A phenylalanine set in a loop, with an asparagine, a glutamate and a tryptophan close behind it in the chain, marks the binding site on the Activator of Hsp90 ATPase homologue 1/2-like C-terminal domain-containing protein from Flavobacterium. Other loops, nonpolar strand residues and a largely polar helical surface complete the site.

The target sequence, which may be one domain of the protein: MSHHNLYIDNKLVISRDFKAPKNLVFKAWSEAERFEQWWGPAGFSTSVINFDFRPLGFCHYCIESPDTLKMWGRFIYKEIIPNKKIEFLNCFSDENVGVIRAPFNETWPLEMFNILTLEEDNGITTLTLIIAPYNASDTEIRTFGENHENMELGFKGTFDRLEDYLLKN

The starting design, a helical minibinder of 70 residues: SREADLALLAELKRLAKEALEELYEAQKKLKEAKENNGDDVQERNKEVVDAMYRVVMHTQEAAEVEKRLA

Nothing here has been tested at the bench, and all structures and effects on binding are computed. Each candidate makes one change to the template, the best design up to that point.

## Candidate 1: p.Gln60Phe

Gln60, in helix 2 of the binder, rests against target Ala42. With phenylalanine in its place, the candidate comes out far behind in the prediction. The model cannot place this binder with confidence, so its contacts are unknown. A rigid ring may be too bulky for a spot that accepts a flexible amide.

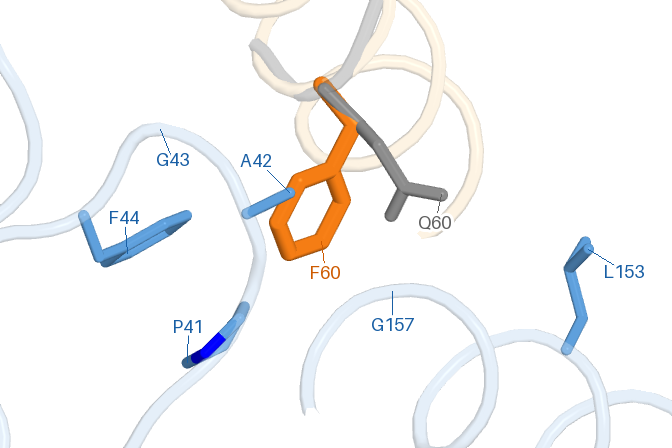
The p.Gln60Phe variant laid onto the template's pose, with the old side chain gray, the new one orange, and target residues including Pro41, Ala42 and Leu153 blue. Throughout, dashed lines are the polar contacts of just the one model drawn; only those that persist from model to model count as bonds in the text.

## Candidate 2: p.Ala16Tyr

Tyrosine replaces Ala16 of binder helix 1, which only grazes target Asp67. Computed binding goes down. No reliable bound structure emerges, though one possibility is that the large ring crowds the loop carrying Asp67.

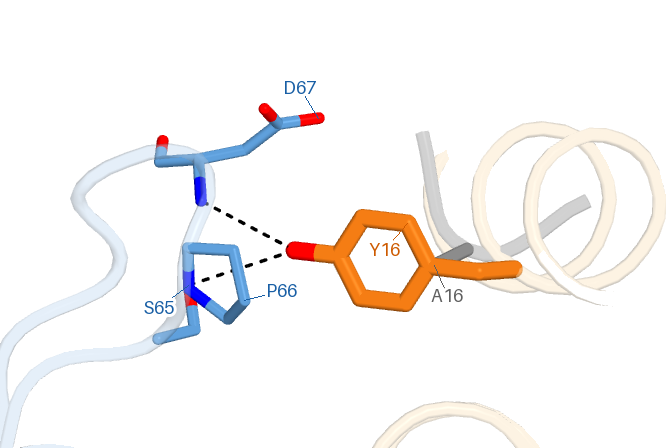
The p.Ala16Tyr change beside target Ser65, Pro66 and Asp67.

## Candidate 3: p.Tyr53Phe

This change removes the hydroxyl from binder Tyr53, a helix 2 residue lying against target Asn150. The modelled interaction gets much stronger, and the candidate becomes the template.

Phe53 keeps Asn150 and also reaches target Leu153. That leucine now meets binder Met57, and its backbone forms a hydrogen bond with binder Gln60. Farther off, binder Lys34 settles against target Glu106. A hydroxyl is costly to bury without a partner, so removing it probably lets the ring sit more snugly against this helical surface.

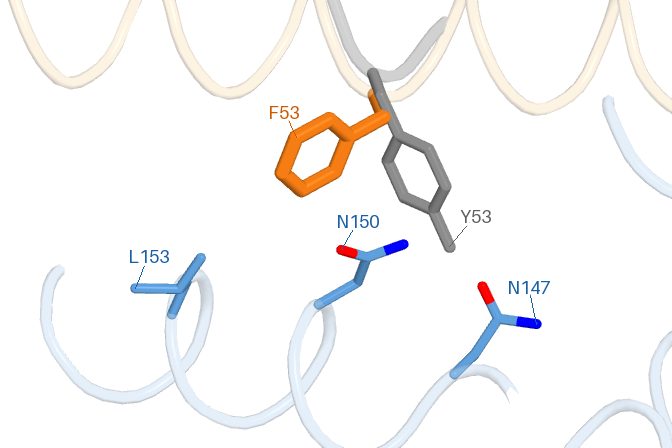
The p.Tyr53Phe change with target Asn147, Asn150 and Leu153.

## Candidate 4: p.Lys17Met

Lys17 in binder helix 1 leans on target Asp67. The methionine version is expected to be a weaker binder. Met17 still touches Asp67, while binder Phe53 shifts from target Leu153 to Asn147. Since the local contact survives, the likely cost is the loss of a positive charge near an acidic side chain.

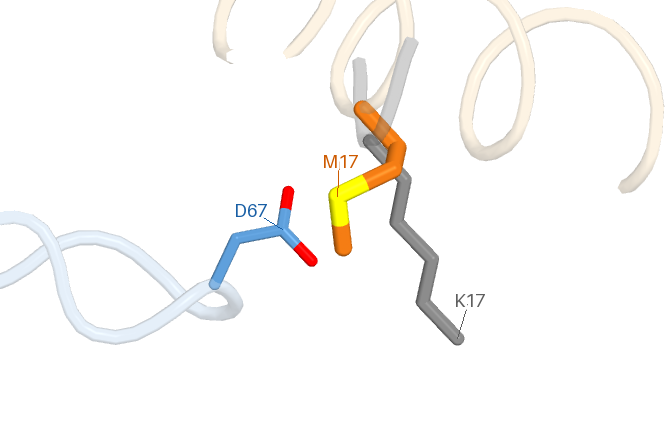
The p.Lys17Met change next to target Asp67.

## Candidate 5: p.Phe53Ala

Binder Phe53, in contact with target Asn150 and Leu153, is cut back to alanine. The change is predicted to be harmful. Ala53 has no lasting contact, and binder Met57 and Gln60 both let go of Leu153. Binder Glu64 no longer sits near the like charge of target Asp160, but any relief falls short. The ring seems to provide a contact surface and to help seat its neighbors.

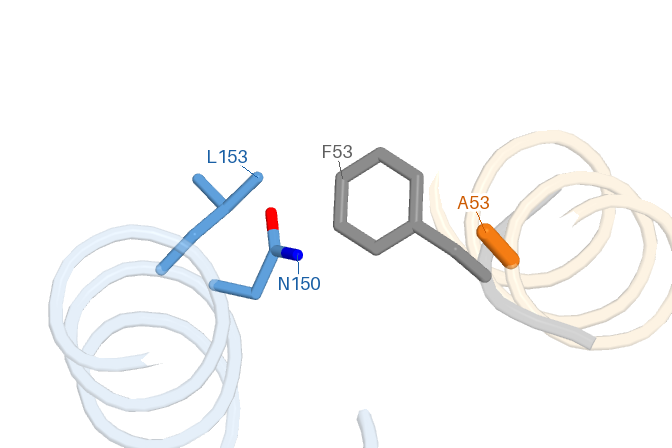
The p.Phe53Ala change facing target Asn150 and Leu153.

## Candidate 6: p.Thr59Tyr

Thr59 of binder helix 2 nestles among target Gly43, Phe44 and Pro66. With tyrosine here, the modelled interaction gets weaker. Tyr59 retains Phe44 and Pro66, exchanges Gly43 for target Ser65, and hydrogen bonds to target Asp67. A compact side chain apparently fits between these loops better, and the added hydrogen bond does not make up the difference.

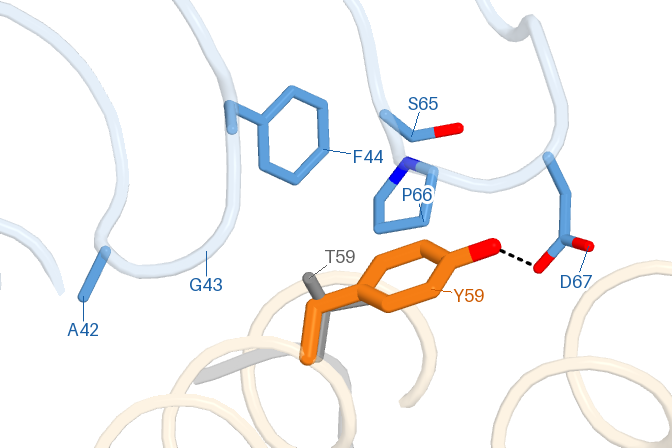
The p.Thr59Tyr change among target Gly43, Phe44, Ser65, Pro66 and Asp67.

## Candidate 7: p.Val49Asn

Asparagine replaces binder Val49, which sits in helix 2 against target Asn105. Computed binding goes up, and the change joins Phe53 in the template.

Asn49 preserves that contact and forms hydrogen bonds with target Asn105 and Asn147, while its backbone bonds to the backbone of target Phe104. Binder Asn45 also draws against Asn105. An amide can both donate and accept hydrogen bonds, which probably suits this polar patch better than valine's hydrocarbon.

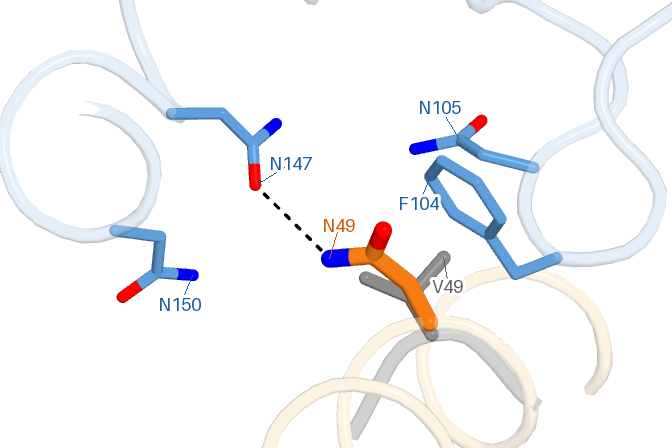
The p.Val49Asn change with target Phe104, Asn105 and Asn147.

## Candidate 8: p.Leu30His

Leu30 in binder helix 1 lies alongside target Glu106. Histidine here is predicted to be harmless but no help, so the template keeps leucine. His30 maintains the contact, while binder Lys34 no longer rests against Glu106. The position may need little more than a side chain that reaches the glutamate.

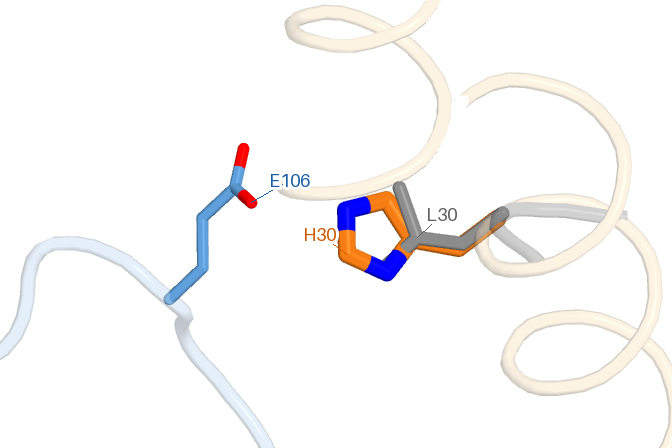
The p.Leu30His change beside target Glu106.

## Candidate 9: p.Asn45Ser

Asn45 of binder helix 2 touches target Asn105 and hydrogen bonds both to it and to the backbone of target Glu106. When it becomes serine, computed binding goes down sharply. Ser45 merely brushes target Phe104 and Glu106, and binder Leu30 loses Glu106. Serine is polar too, but is probably too short to reproduce the amide's hydrogen bonds.

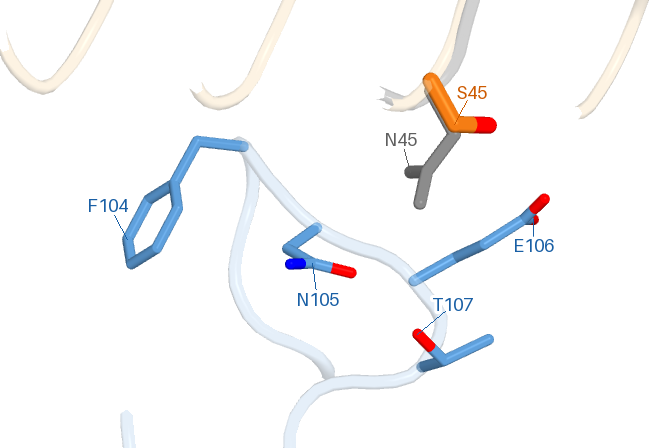
The p.Asn45Ser change against target Phe104, Asn105, Glu106 and Thr107.

## Candidate 10: p.Met52Phe

Met52, in binder helix 2, occupies a nonpolar patch formed by target Leu69, Met71 and Phe104. The phenylalanine candidate comes out ahead in the prediction and takes over as the template.

Phe52 has the same partners. Around it, binder Leu23 gains Leu69, and binder Phe53 gives up target Leu153 for Phe104 and Trp108. A broad, rigid ring likely fills the patch more fully than flexible methionine, helping the aromatic side chains of both proteins to cluster.

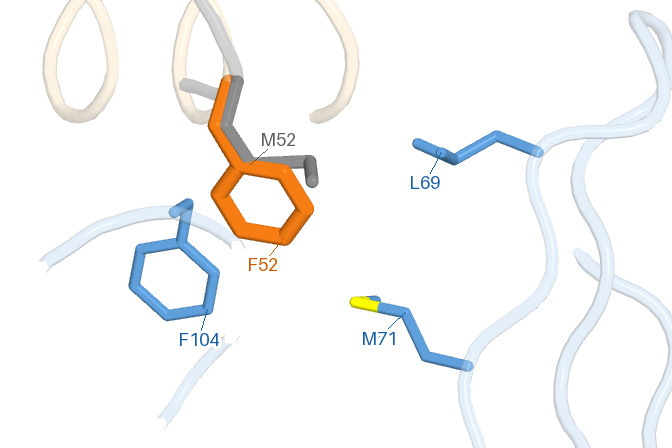
The p.Met52Phe change among target Leu69, Met71 and Phe104.

## Candidate 11: p.Gln42Asp

Aspartate is placed at Gln42, a binder helix 2 residue without a regular partner on the target. Computed binding stays about level, and the template stands. Asp42 finds no partner either, which presumably explains why the added charge matters so little.

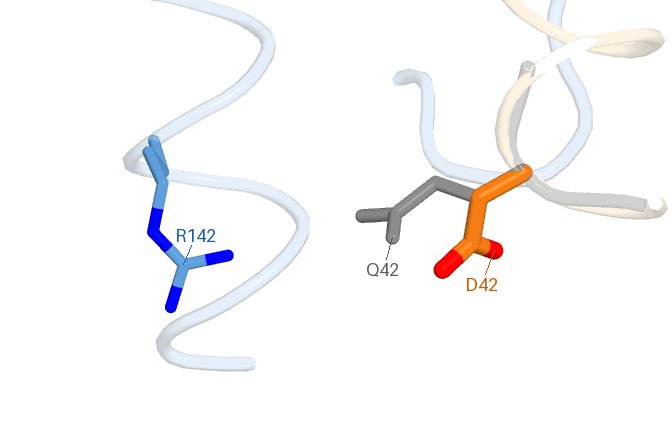
The p.Gln42Asp change shown with target Arg142.

## Candidate 12: p.Phe52Leu

Binder Phe52, which spans target Leu69, Met71 and Phe104, becomes leucine. This candidate is expected to be a much weaker binder. Leu52 reaches only Phe104. Binder Gln27 and Asn45 also lose their hydrogen bonds to the target backbone at Pro103 and Glu106, respectively. Nonpolar character alone appears insufficient: methionine and phenylalanine both extend across the patch, whereas the shorter leucine does not.

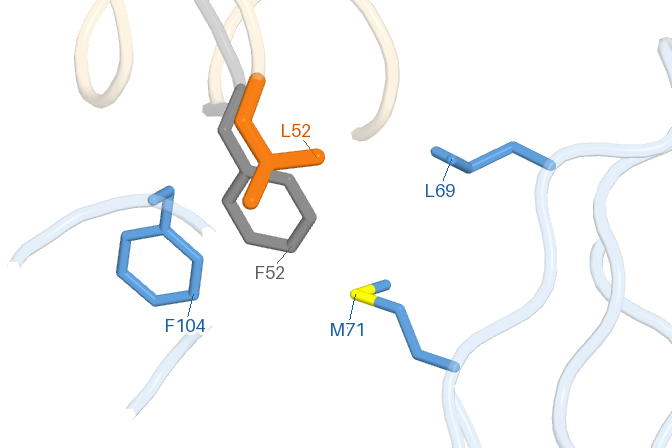
The p.Phe52Leu change with target Leu69, Met71 and Phe104.

## Candidate 13: p.Val55Leu

Val55 in binder helix 2 skims target Leu69. Lengthening it to leucine leaves the modelled interaction much as it was, and valine stays. Leu55 is just as marginal a contact, and binder Leu23 and Phe52 both lose Leu69. This suggests that Leu69 is a dispensable part of the nonpolar patch.

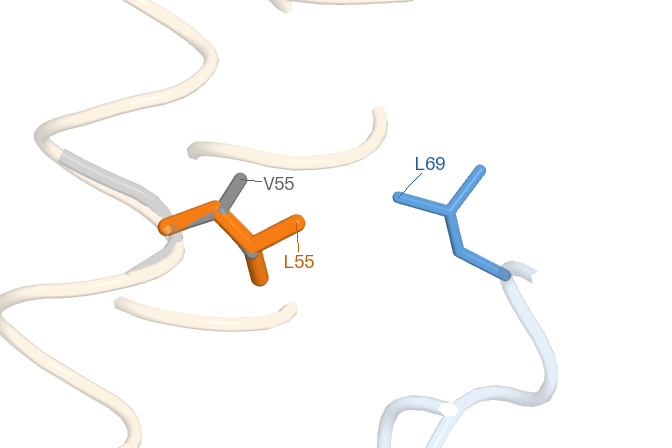
The p.Val55Leu change near target Leu69.

## Candidate 14: p.Leu23Arg

Arginine replaces Leu23 of binder helix 1, which rests on target Leu69. The candidate draws roughly even in the prediction and is not adopted. Arg23 makes only glancing contact with target Leu69 and Pro103. The position probably lies at the rim, where a charged tip can stay in water.

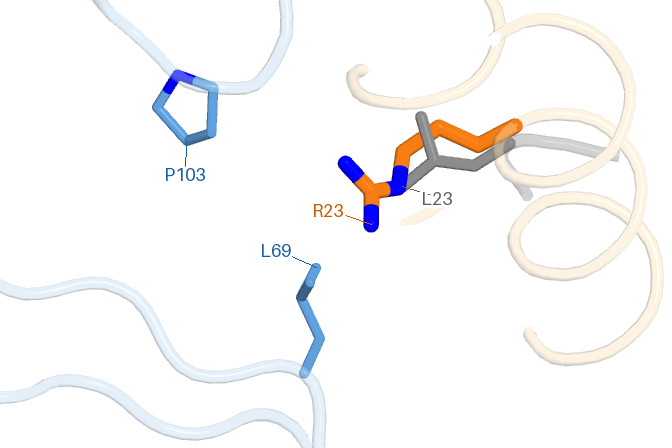
The p.Leu23Arg change beside target Leu69 and Pro103.

## Candidate 15: p.Leu30Phe

Binder Leu30, against target Glu106, now becomes phenylalanine. Computed binding hardly moves, leaving the template as it is. Like histidine, the ring touches Glu106 while binder Lys34 ceases to lean on it. Extra nonpolar surface seems to offer little beside a charged residue.

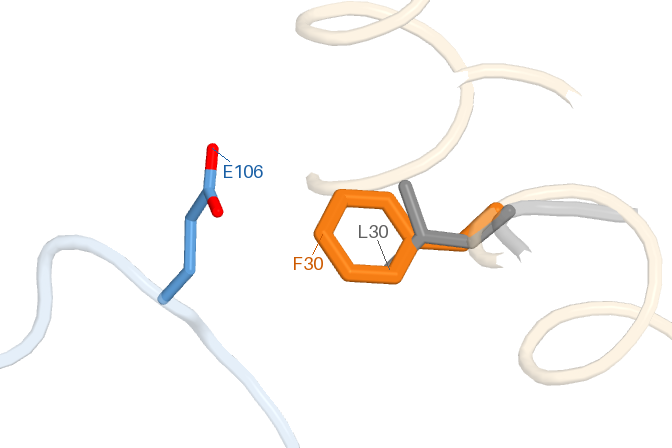
The p.Leu30Phe change next to target Glu106.

## Candidate 16: p.Val56Phe

Val56 of binder helix 2 sits against target Pro41. Phenylalanine here is predicted to be very harmful. Phe56 adds target Phe44 and Met71 to its contacts, but the interface rearranges elsewhere: binder Asn45 leaves target Asn105 for Glu106, and binder Lys34 stops resting on Glu106. The ring may act as a wedge, gaining local contact while shifting the helix from its better position.

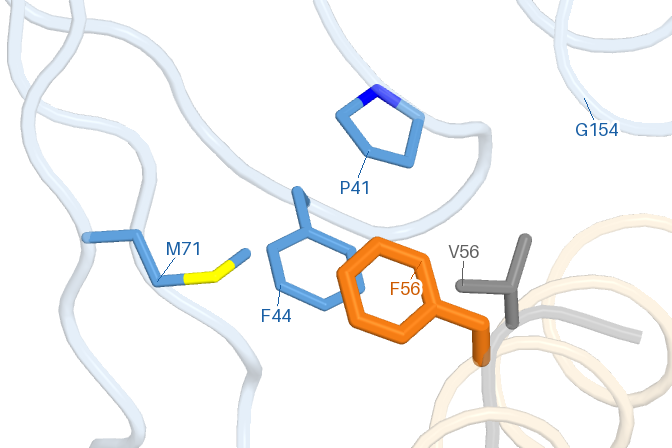
The p.Val56Phe change among target Pro41, Phe44, Met71 and Gly154.

## Candidate 17: p.Leu30Met

Methionine takes the place of binder Leu30, the neighbor of target Glu106. The change is predicted to be neutral and is not carried forward. Met30 makes the same contact and disturbs no others, supporting the view that this position tolerates varied shapes.

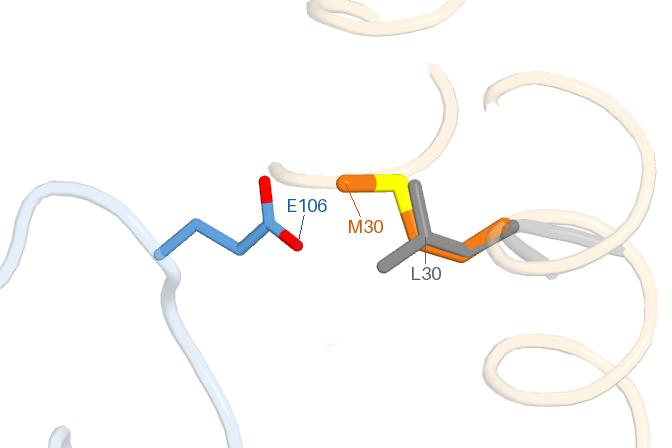
The p.Leu30Met change alongside target Glu106.

## Candidate 18: p.Asn49Val

Binder Asn49, which hydrogen bonds to target Asn105, Asn147 and the Phe104 backbone, returns to valine, this time with binder Phe52 present. The modelled interaction gets much weaker. Val49 touches Asn105 but makes none of those bonds. Binder Phe52, Phe53 and Gln60 also lose target Leu69, Trp108 and Pro41, respectively. The amide likely helps align the helix as a whole.

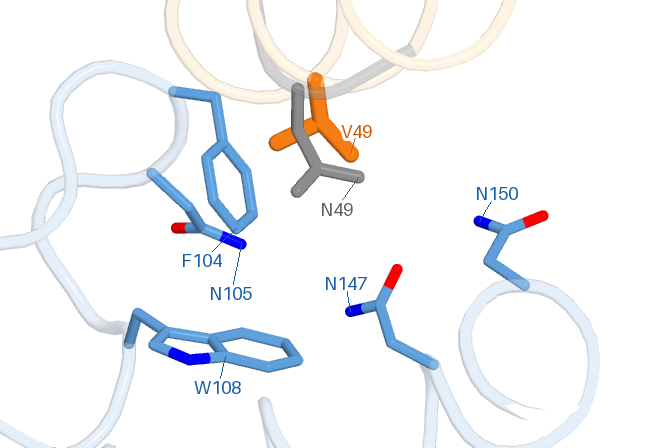
The p.Asn49Val change with target Phe104, Asn105, Trp108 and Asn147.

## Candidate 19: p.Leu6Lys

Leu6, early in binder helix 1, has no persistent contact with the target. With lysine there, computed binding is essentially unchanged, and the template is retained. Lys6 also stays clear of the target, presumably too distant to matter.

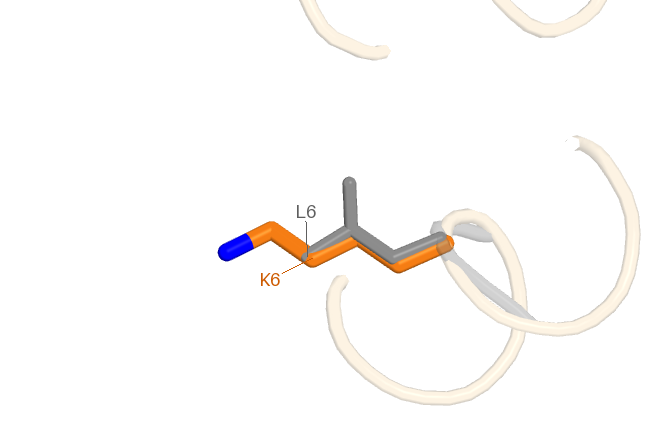
The p.Leu6Lys change, with no target residue near enough to draw.

The best design overall is candidate 10, which combines p.Tyr53Phe, p.Val49Asn and p.Met52Phe. It comes out far ahead of the starting design in the prediction, and its interface is modelled with confidence.

Its sequence: SREADLALLAELKRLAKEALEELYEAQKKLKEAKENNGDDVQERNKEVNDAFFRVVMHTQEAAEVEKRLA

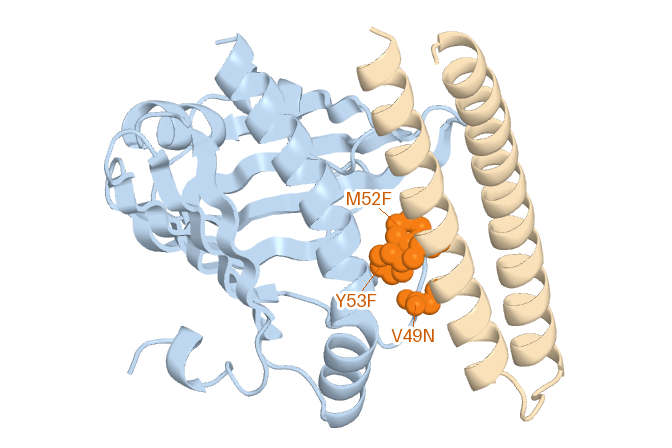
The final complex, with the target pale blue, the binder pale orange, and the side chains that differ from the start as orange spheres.

Against this target, the predictions favor a binder whose helix 2 pairs hydrogen bonding with aromatic contact. Asparagine is preferred at binder positions 45 and 49, where the amides engage the target loop around Asn105 and, from position 49, target Asn147. Phenylalanine is preferred at position 52, where it reaches target Leu69, Met71 and Phe104, and at position 53, where it meets target Phe104, Trp108 and Asn150. Serine at 45, valine at 49, leucine at 52, and tyrosine or alanine at 53 all lower computed binding.

Elsewhere in the binder, the predictions favor keeping Ala16, Val56 and Thr59 compact, Gln60 flexible and polar, and Lys17 positive beside target Asp67. Large rings are best avoided at 16, 56, 59 and 60, even where they add contacts. Binder positions 6, 23, 30, 42 and 55 accept the changes tried with little predicted effect.